Biochemist: How does a small helical binder grip a site where greasy methionines and leucines mingle with tyrosines, a histidine and a glutamate? It must bury nonpolar surface without stranding polar groups. Our target is a bacterial VOC domain-containing protein.

Target sequence: MKLKYTILYVENVAETLAFYERAFGLTRGMLHPSGDYGELATGETTLSFSSRSLMRSLGKDPAAPDPARPTFEIAFETTDVDAAYARAVEAGATASQPPRREEWGQVTSYVKDPDGYLVEICSPVPAQP

Starting minibinder: GKLRSAEEEEEIREWLEFETDFLRRRFGGDEHAEEYERLVAEKEPESPEELARRFFEFLQKHQ

Backbone model:
């Protein structure tokens, strides 16, 4: 069994793709000409987005996330968390937690994307003895 | 008879071409694209939006 892709429900797929490209330097995989579905080229697991209007038409009852009450996060790993965090905020992410070194040695930071989804920008987890 | 406008017919053709091209790239061959084309030919979509919904459902079933 493999985790092949994740689908975030968003208001505007084209704007979300553009944001992730600017904020994190990711590459677009596709945007359907309807504008209702798109993917980033994120390797073995695809990060993808569906419009909430498409999901309603498919019989789902999607809600926008409540940014004060997240139920999941996505995490991007980088070797320079300070630079990546600054880039994301400059691209329009909402600052949530600036870079902080944790007790276990990892640097973590958090932003919210345009829909309010929680996104972690972090360094690699240090090797354990 | 169909109730689609000429504009909708053109969009359906263009979107189908995009969809089948993507399936060939995504799955590295013709199998899924040809299956999808057959499904669309067996039951023509009433609108470009219906075609897009069917593509999303097809993609979910095959990934």
């Amino acid at each position: 069994m493999k985790l092949k892709y994740t689908i975030l429900y968003v208001e505007n797929v084209a704007e979300t793709l553009a944001f992730y490209e600017r904020a994190f330097g990711l590459t677009r995989g596709m945007l359907h000409p309807s504008g209702d579905y798109g993917e980033l080229a994120t390797g073995e697991t695809t990060l993808s987005f569906s419009s909430r209007s498409l999901m309603r038409s498919l019989g789902k009852d999607p809600a926008a996330p409540d940014p004060a009450r997240p139920t999941f996060e996505i995490a991007f790993e980088t070797t320079d968390v300070d630079a990546a965090y600054a880039r994301a905020v400059e691209a329009g992410a909402t600052a949530s937690q600036p870079p902080r070194r944790e007790e276990w040695g990892q640097v973590t930071s958090y932003v919210k994307d345009p829909d309010g989804y929680l996104v972690e920008i972090c360094s690699p987890v240090p090797a354990q003895p | 008879g169909k109730l689609r406008s000429a504009e909708e017919e053109e969009e359906i053709r263009e979107w189908l071409e995009f969809e089948t091209d993507f399936l060939r790239r995504r799955f590295g061959g013709d199998e899924h694209a040809e299956e999808y084309e057959r499904l669309v030919a067996e039951k023509e979509p009433e609108s470009p939006e219906e075609l897009a919904r069917r593509f999303f459902e097809f993609l979910q079933k095959h990934q």

Structural biologist: All the structures and binding effects we discuss are computed, not measured. Initially, binder helix 1 lies against target M30 and the H32–S34 loop, with binder R26 forming a salt bridge to target E39. Helix 3 reaches the target's Y37, on a strand, and its helical L54, M55 and L58.

Biochemist: Binder L59, in helix 3, only grazes target Y5, Y37 and E39. Does L59Y weaken or strengthen binding?

Structural biologist: It strengthens predicted binding, and this candidate becomes the incumbent, the design we build on. The tyrosine rests against Y37 and E39 and hydrogen-bonds to E39, so its ring and hydroxyl probably suit this mixed patch.

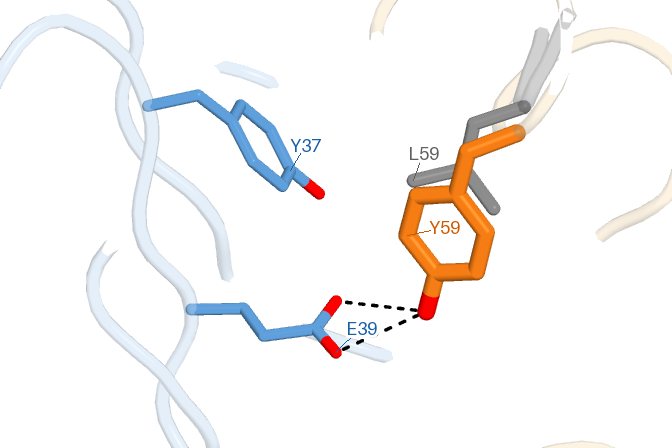
L59Y beside target Y37 and E39, with the old side chain gray, the new one orange and target residues blue. Each close-up shows one of several predicted models, with close polar atoms joined by dashes; the text goes by what most predictions agree on, which may be fewer bonds.

Biochemist: Binder E11 has no steady contact, W15 covers target H32, P33 and S34, and binder F55 meets target M30 and H32. Would E11T, W15Y and F55W together mature affinity?

Structural biologist: Yes, predicted affinity matures, and all three carry forward. T11 stays uninvolved, Y15 keeps the loop contacts, and W55 adds target Y37. The larger ring at 55 may explain the gain, but no replacement is isolated.

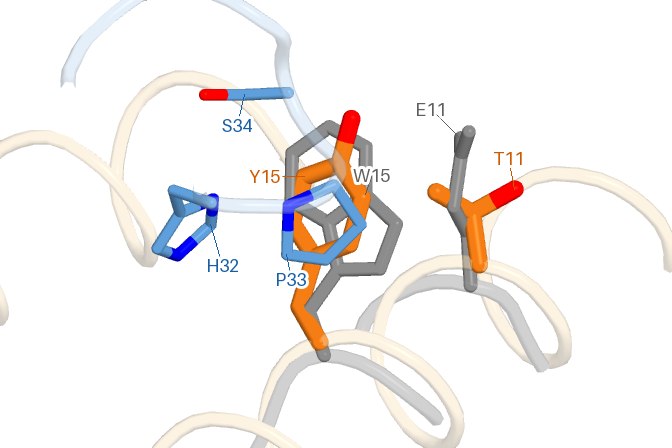
W15Y and E11T, with target H32, P33 and S34.

Biochemist: The binder's terminal Q63 leans on target Y5. What does Q63E do to binding?

Structural biologist: It impairs modelled binding. The glutamate still touches Y5 but sits near target E39, suggesting repulsion. Binder F56 also loses target I7, and binder Q60 its hydrogen bond to target Y37.

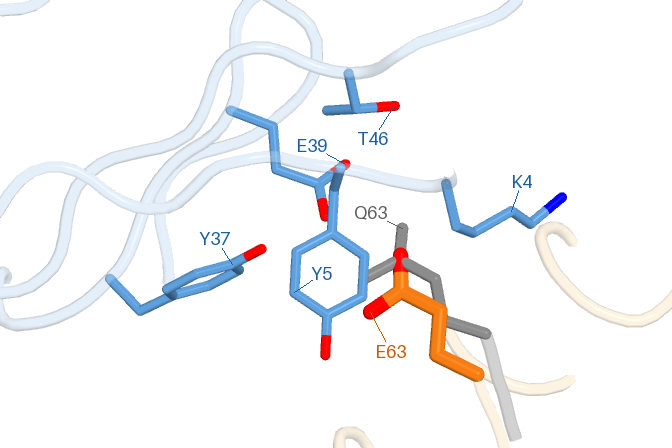
Q63E among target K4, Y5, Y37, E39 and T46.

Biochemist: Binder Y15 covers the target's H32 loop, while Y59 engages target Y37 and E39. Would Y15S with Y59V help or hurt?

Structural biologist: They hurt badly in the prediction. Serine only brushes H32 and P33, and valine makes no lasting contact. Both are probably too short to replace the rings, though their shares of the damage are unknown.

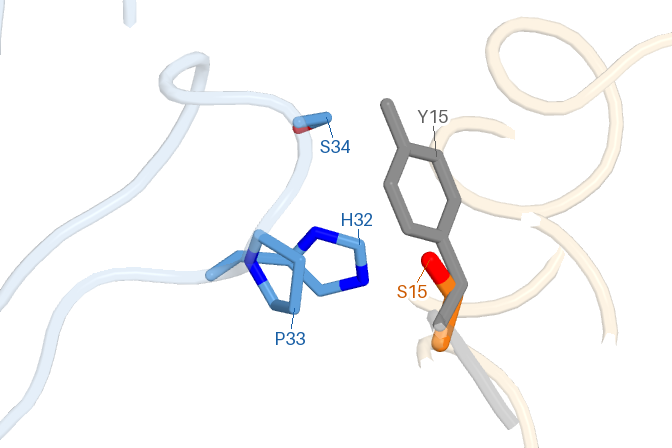
Y15S beside target H32, P33 and S34.

Biochemist: Binder R53 lies along target L54, S57 and L58, and binder E57 touches L58 too. Would swapping the incumbent for the R53K, E57K candidate improve our hit?

Structural biologist: No, it's computed to be a lateral change, so the incumbent stays. Both lysines touch L58, and K53 hydrogen-bonds to the backbone of target S57. Their long methylene chains may stand in adequately for the old ones.

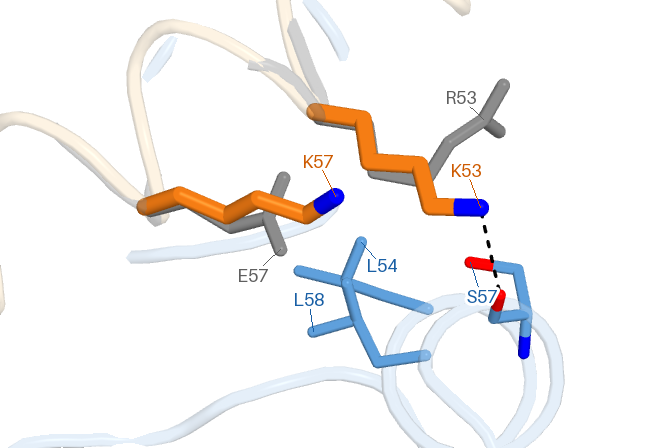
R53K and E57K alongside target L54, S57 and L58.

Biochemist: Binder D21, in helix 1, has no regular partner on the target. Does D21A weaken or strengthen binding?

Structural biologist: Neither; predicted binding is steady, and D21 stays. Alanine makes no stable contact either, which probably explains the indifference.

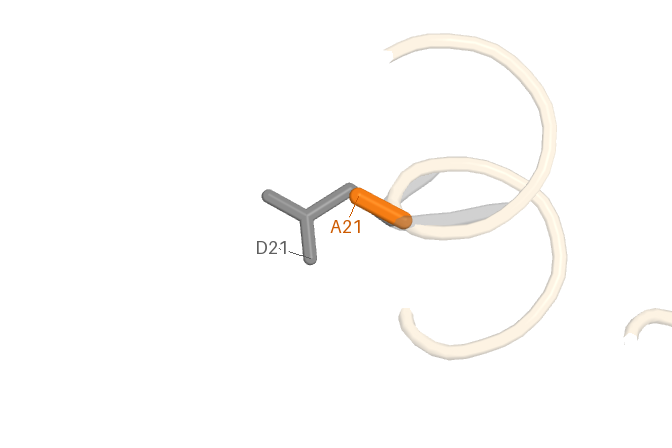
D21A, with no target residue near enough to draw.

Biochemist: Binder E57 touches target L58, and binder Q60 hydrogen-bonds to target Y5 and Y37. Would E57D with Q60R count as affinity-maturing?

Structural biologist: No, predicted affinity erodes sharply. The shorter aspartate hardly reaches L58. Arginine bonds to Y5 and touches target I7, but loses the Y37 bond and approaches the target's K60. Repulsion and poorer packing could both contribute.

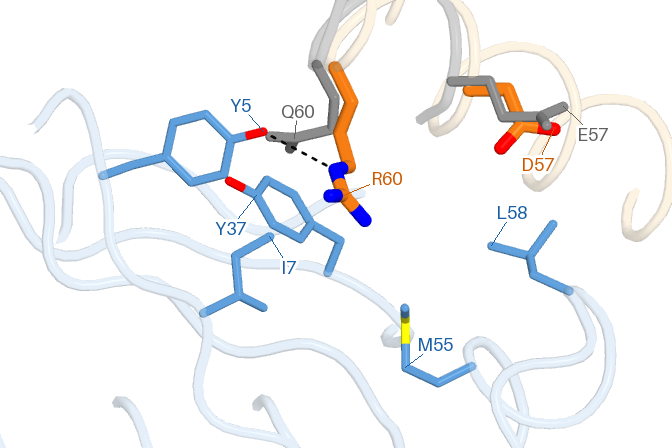
Q60R and E57D with target Y5, I7, Y37, M55 and L58.

Biochemist: Binder F56 nestles among target I7, Y37, L54, M55 and L58. Explain what F56Y does.

Structural biologist: It leaves modelled binding essentially unchanged, so F56 remains. Tyrosine gains a hydrogen bond to target S50 but loses I7, while binder Q60 loses its bond to Y37. Gains and losses may cancel.

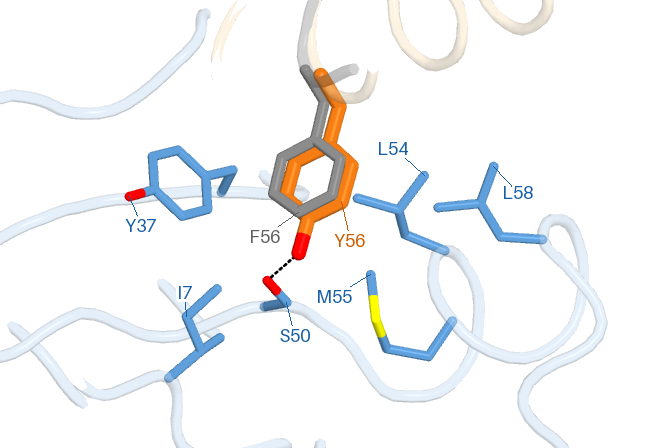
F56Y amid target I7, Y37, S50, L54, M55 and L58.

Biochemist: Binder F18 covers target M30, H32 and P33, and binder E19 both presses against H32 and hydrogen-bonds to it. Would F18E and E19S, with that same F56Y, help or hurt?

Structural biologist: They're predicted to hurt greatly. E18 retains only P33, S19 keeps just the hydrogen bond, and Y56 again bonds to target S50. Since F56Y alone is neutral, lost helix 1 packing is the likely cause.

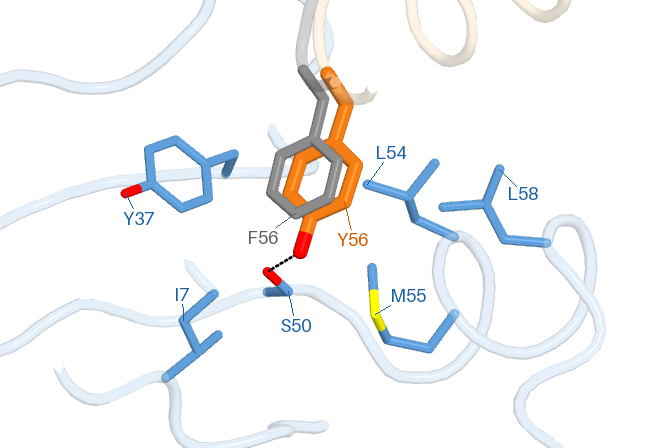
F56Y in this candidate, with target I7, Y37, S50, L54, M55 and L58.

Biochemist: Take binder F18 and E19 again, both on target H32, plus E57 on target L58. Would an F18I, E19D, E57I candidate improve on the incumbent?

Structural biologist: No, it's a large predicted setback. I57 keeps L58, but I18 touches only target P33, and D19 bonds to H32 without lying against it. Apparently that bond cannot make up for uncovering target M30 and H32.

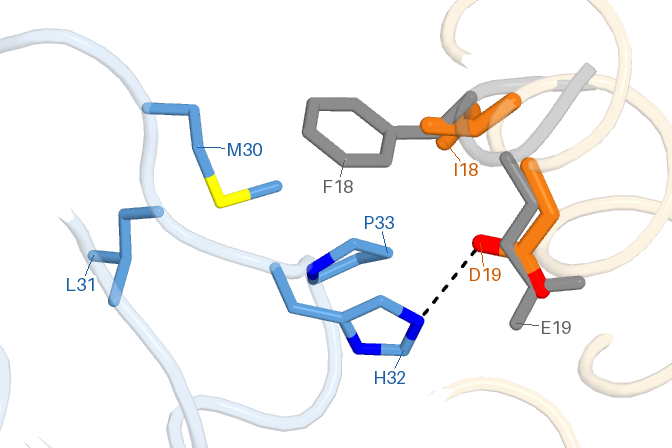
F18I and E19D near target M30, L31, H32 and P33.

Biochemist: Binder W55 spans target M30, H32 and Y37. Does W55A weaken or strengthen binding?

Structural biologist: It greatly weakens computed binding. Alanine merely skims H32, and binder Y59 loses its hold on target E39. The indole probably both fills space and supports its neighbour.

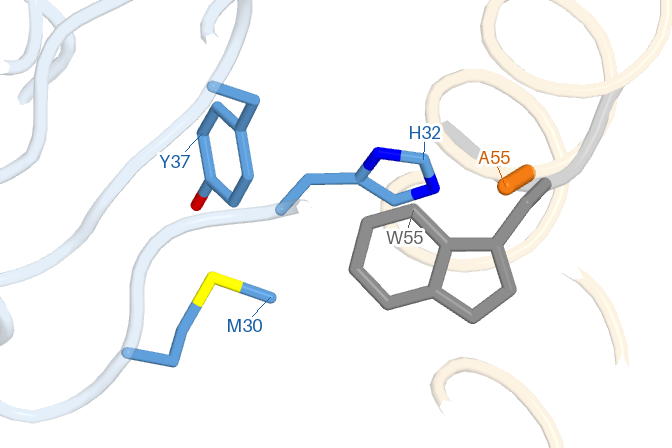
W55A facing target M30, H32 and Y37.

Biochemist: Binder Y15 sits over target H32, P33 and S34. Would Y15E mature affinity?

Structural biologist: No, it erodes predicted affinity. Glutamate keeps only H32, suggesting that this loop prefers a broad ring to a narrow, charged chain.

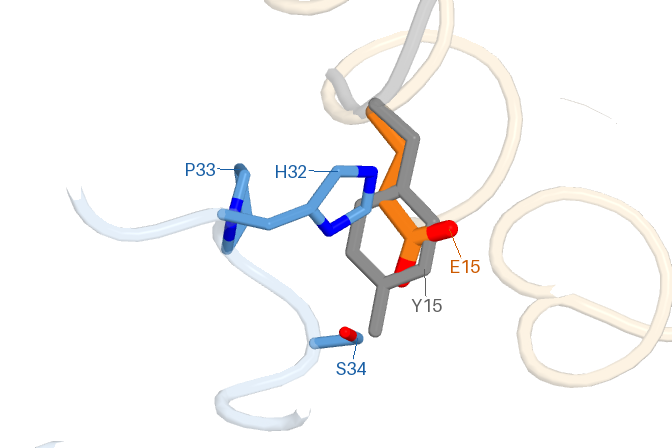
Y15E beside target H32, P33 and S34.

Biochemist: Binder A52, in helix 3, scarcely reaches target H32 and S34, while Q60 bonds to target Y5 and Y37. What do A52V and Q60M do?

Structural biologist: They enhance predicted binding, and both join the incumbent. Valine settles against H32 and S34, while methionine lies against target Y5, I7 and Y37. Added nonpolar contact seems to outweigh the lost hydrogen bonds, though neither replacement can take sole credit.

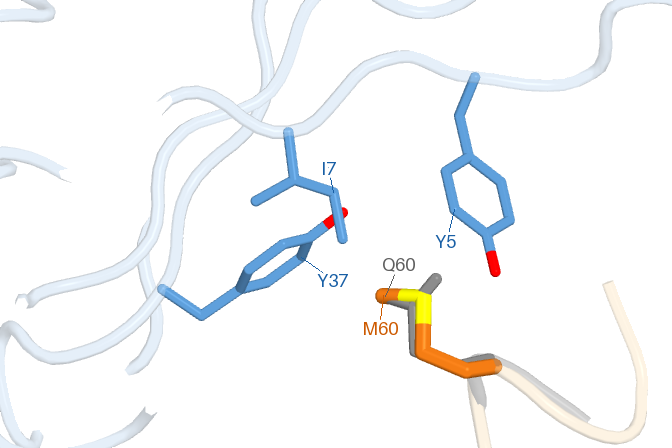
Q60M with target Y5, I7 and Y37.

Biochemist: Binder Y15 covers the target loop, R53 now touches target S57 and L58, and W55 spans target M30, H32 and Y37. Would Y15W, R53Q and W55L help or hurt?

Structural biologist: They hurt severely in the model. W15 keeps the loop contacts and Q53 hydrogen-bonds to S57, but L55 only grazes H32. Losing the ring at 55 is the likeliest cause, given W55A.

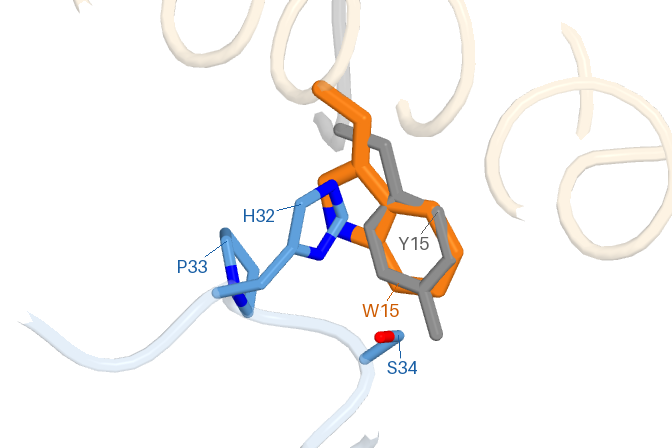
Y15W next to target H32, P33 and S34.

Biochemist: Binder E19 bonds to target H32, and R53 rests on target S57 and L58. Would switching to the E19A, R53Q candidate be an improvement?

Structural biologist: No, a predicted setback. Q53 keeps both partners and bonds to S57, whereas A19 and binder V52 lose H32. I suspect the looser hold on that histidine, though the replacements aren't separated.

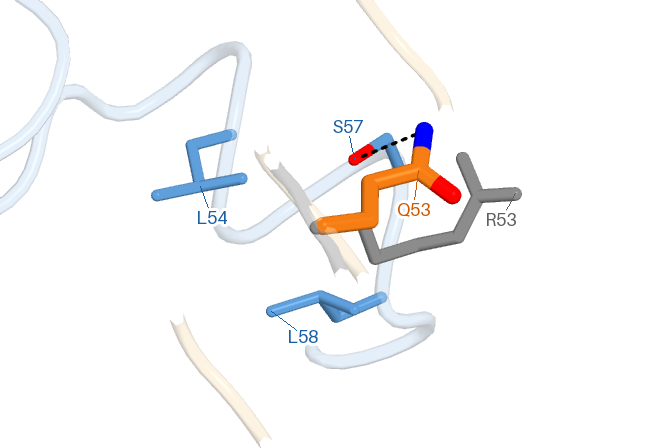
R53Q alongside target L54, S57 and L58.

Biochemist: Binder E19 engages target H32, and F22, a helical turn along, touches target M30. Do E19Y and F22V weaken or strengthen binding?

Structural biologist: They weaken predicted binding drastically. The candidate can't be reliably placed on the target, so contacts can't tell us why.

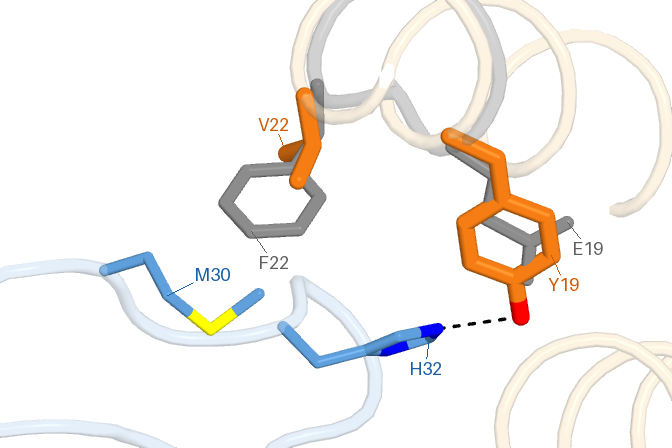
E19Y and F22V with target M30 and H32.

Biochemist: Which design comes out best overall?

Structural biologist: The one carrying E11T, W15Y, A52V, F55W, L59Y and Q60M. It is predicted to be far better than the start, with a confidently modelled interface.

Final sequence: GKLRSAEEEETIREYLEFETDFLRRRFGGDEHAEEYERLVAEKEPESPEELVRRWFEFYMKHQ

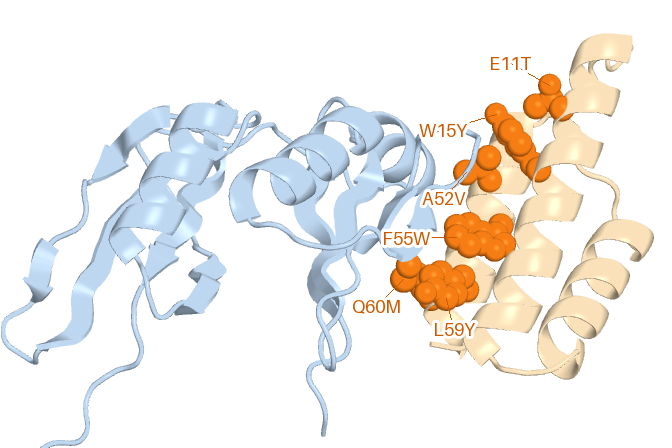
The whole final complex, with the target pale blue, the binder pale orange and side chains that differ from the start as orange spheres.

Biochemist: So what does this target want from a binder?

Structural biologist: The predictions favor aromatic cover over the target's M30 and H32 loop, supplied by binder Y15, F18, F22 and W55, with the clearest evidence for W55. Around target H32, they also favor valine at binder 52 and glutamate at 19, long enough both to pack and to hydrogen-bond. Binder F56 and M60 give nonpolar bulk near target I7 and Y37, while binder Y59 and R26 offer target E39 a hydroxyl and a positive charge, although R26 is never varied.

They disfavor giving up the rings at binder 15, 18 and 55, and probably also placing an acid near target E39 or a base near target K60. An extra hydrogen bond, as at binder 56, brings no assured gain when other contacts are lost.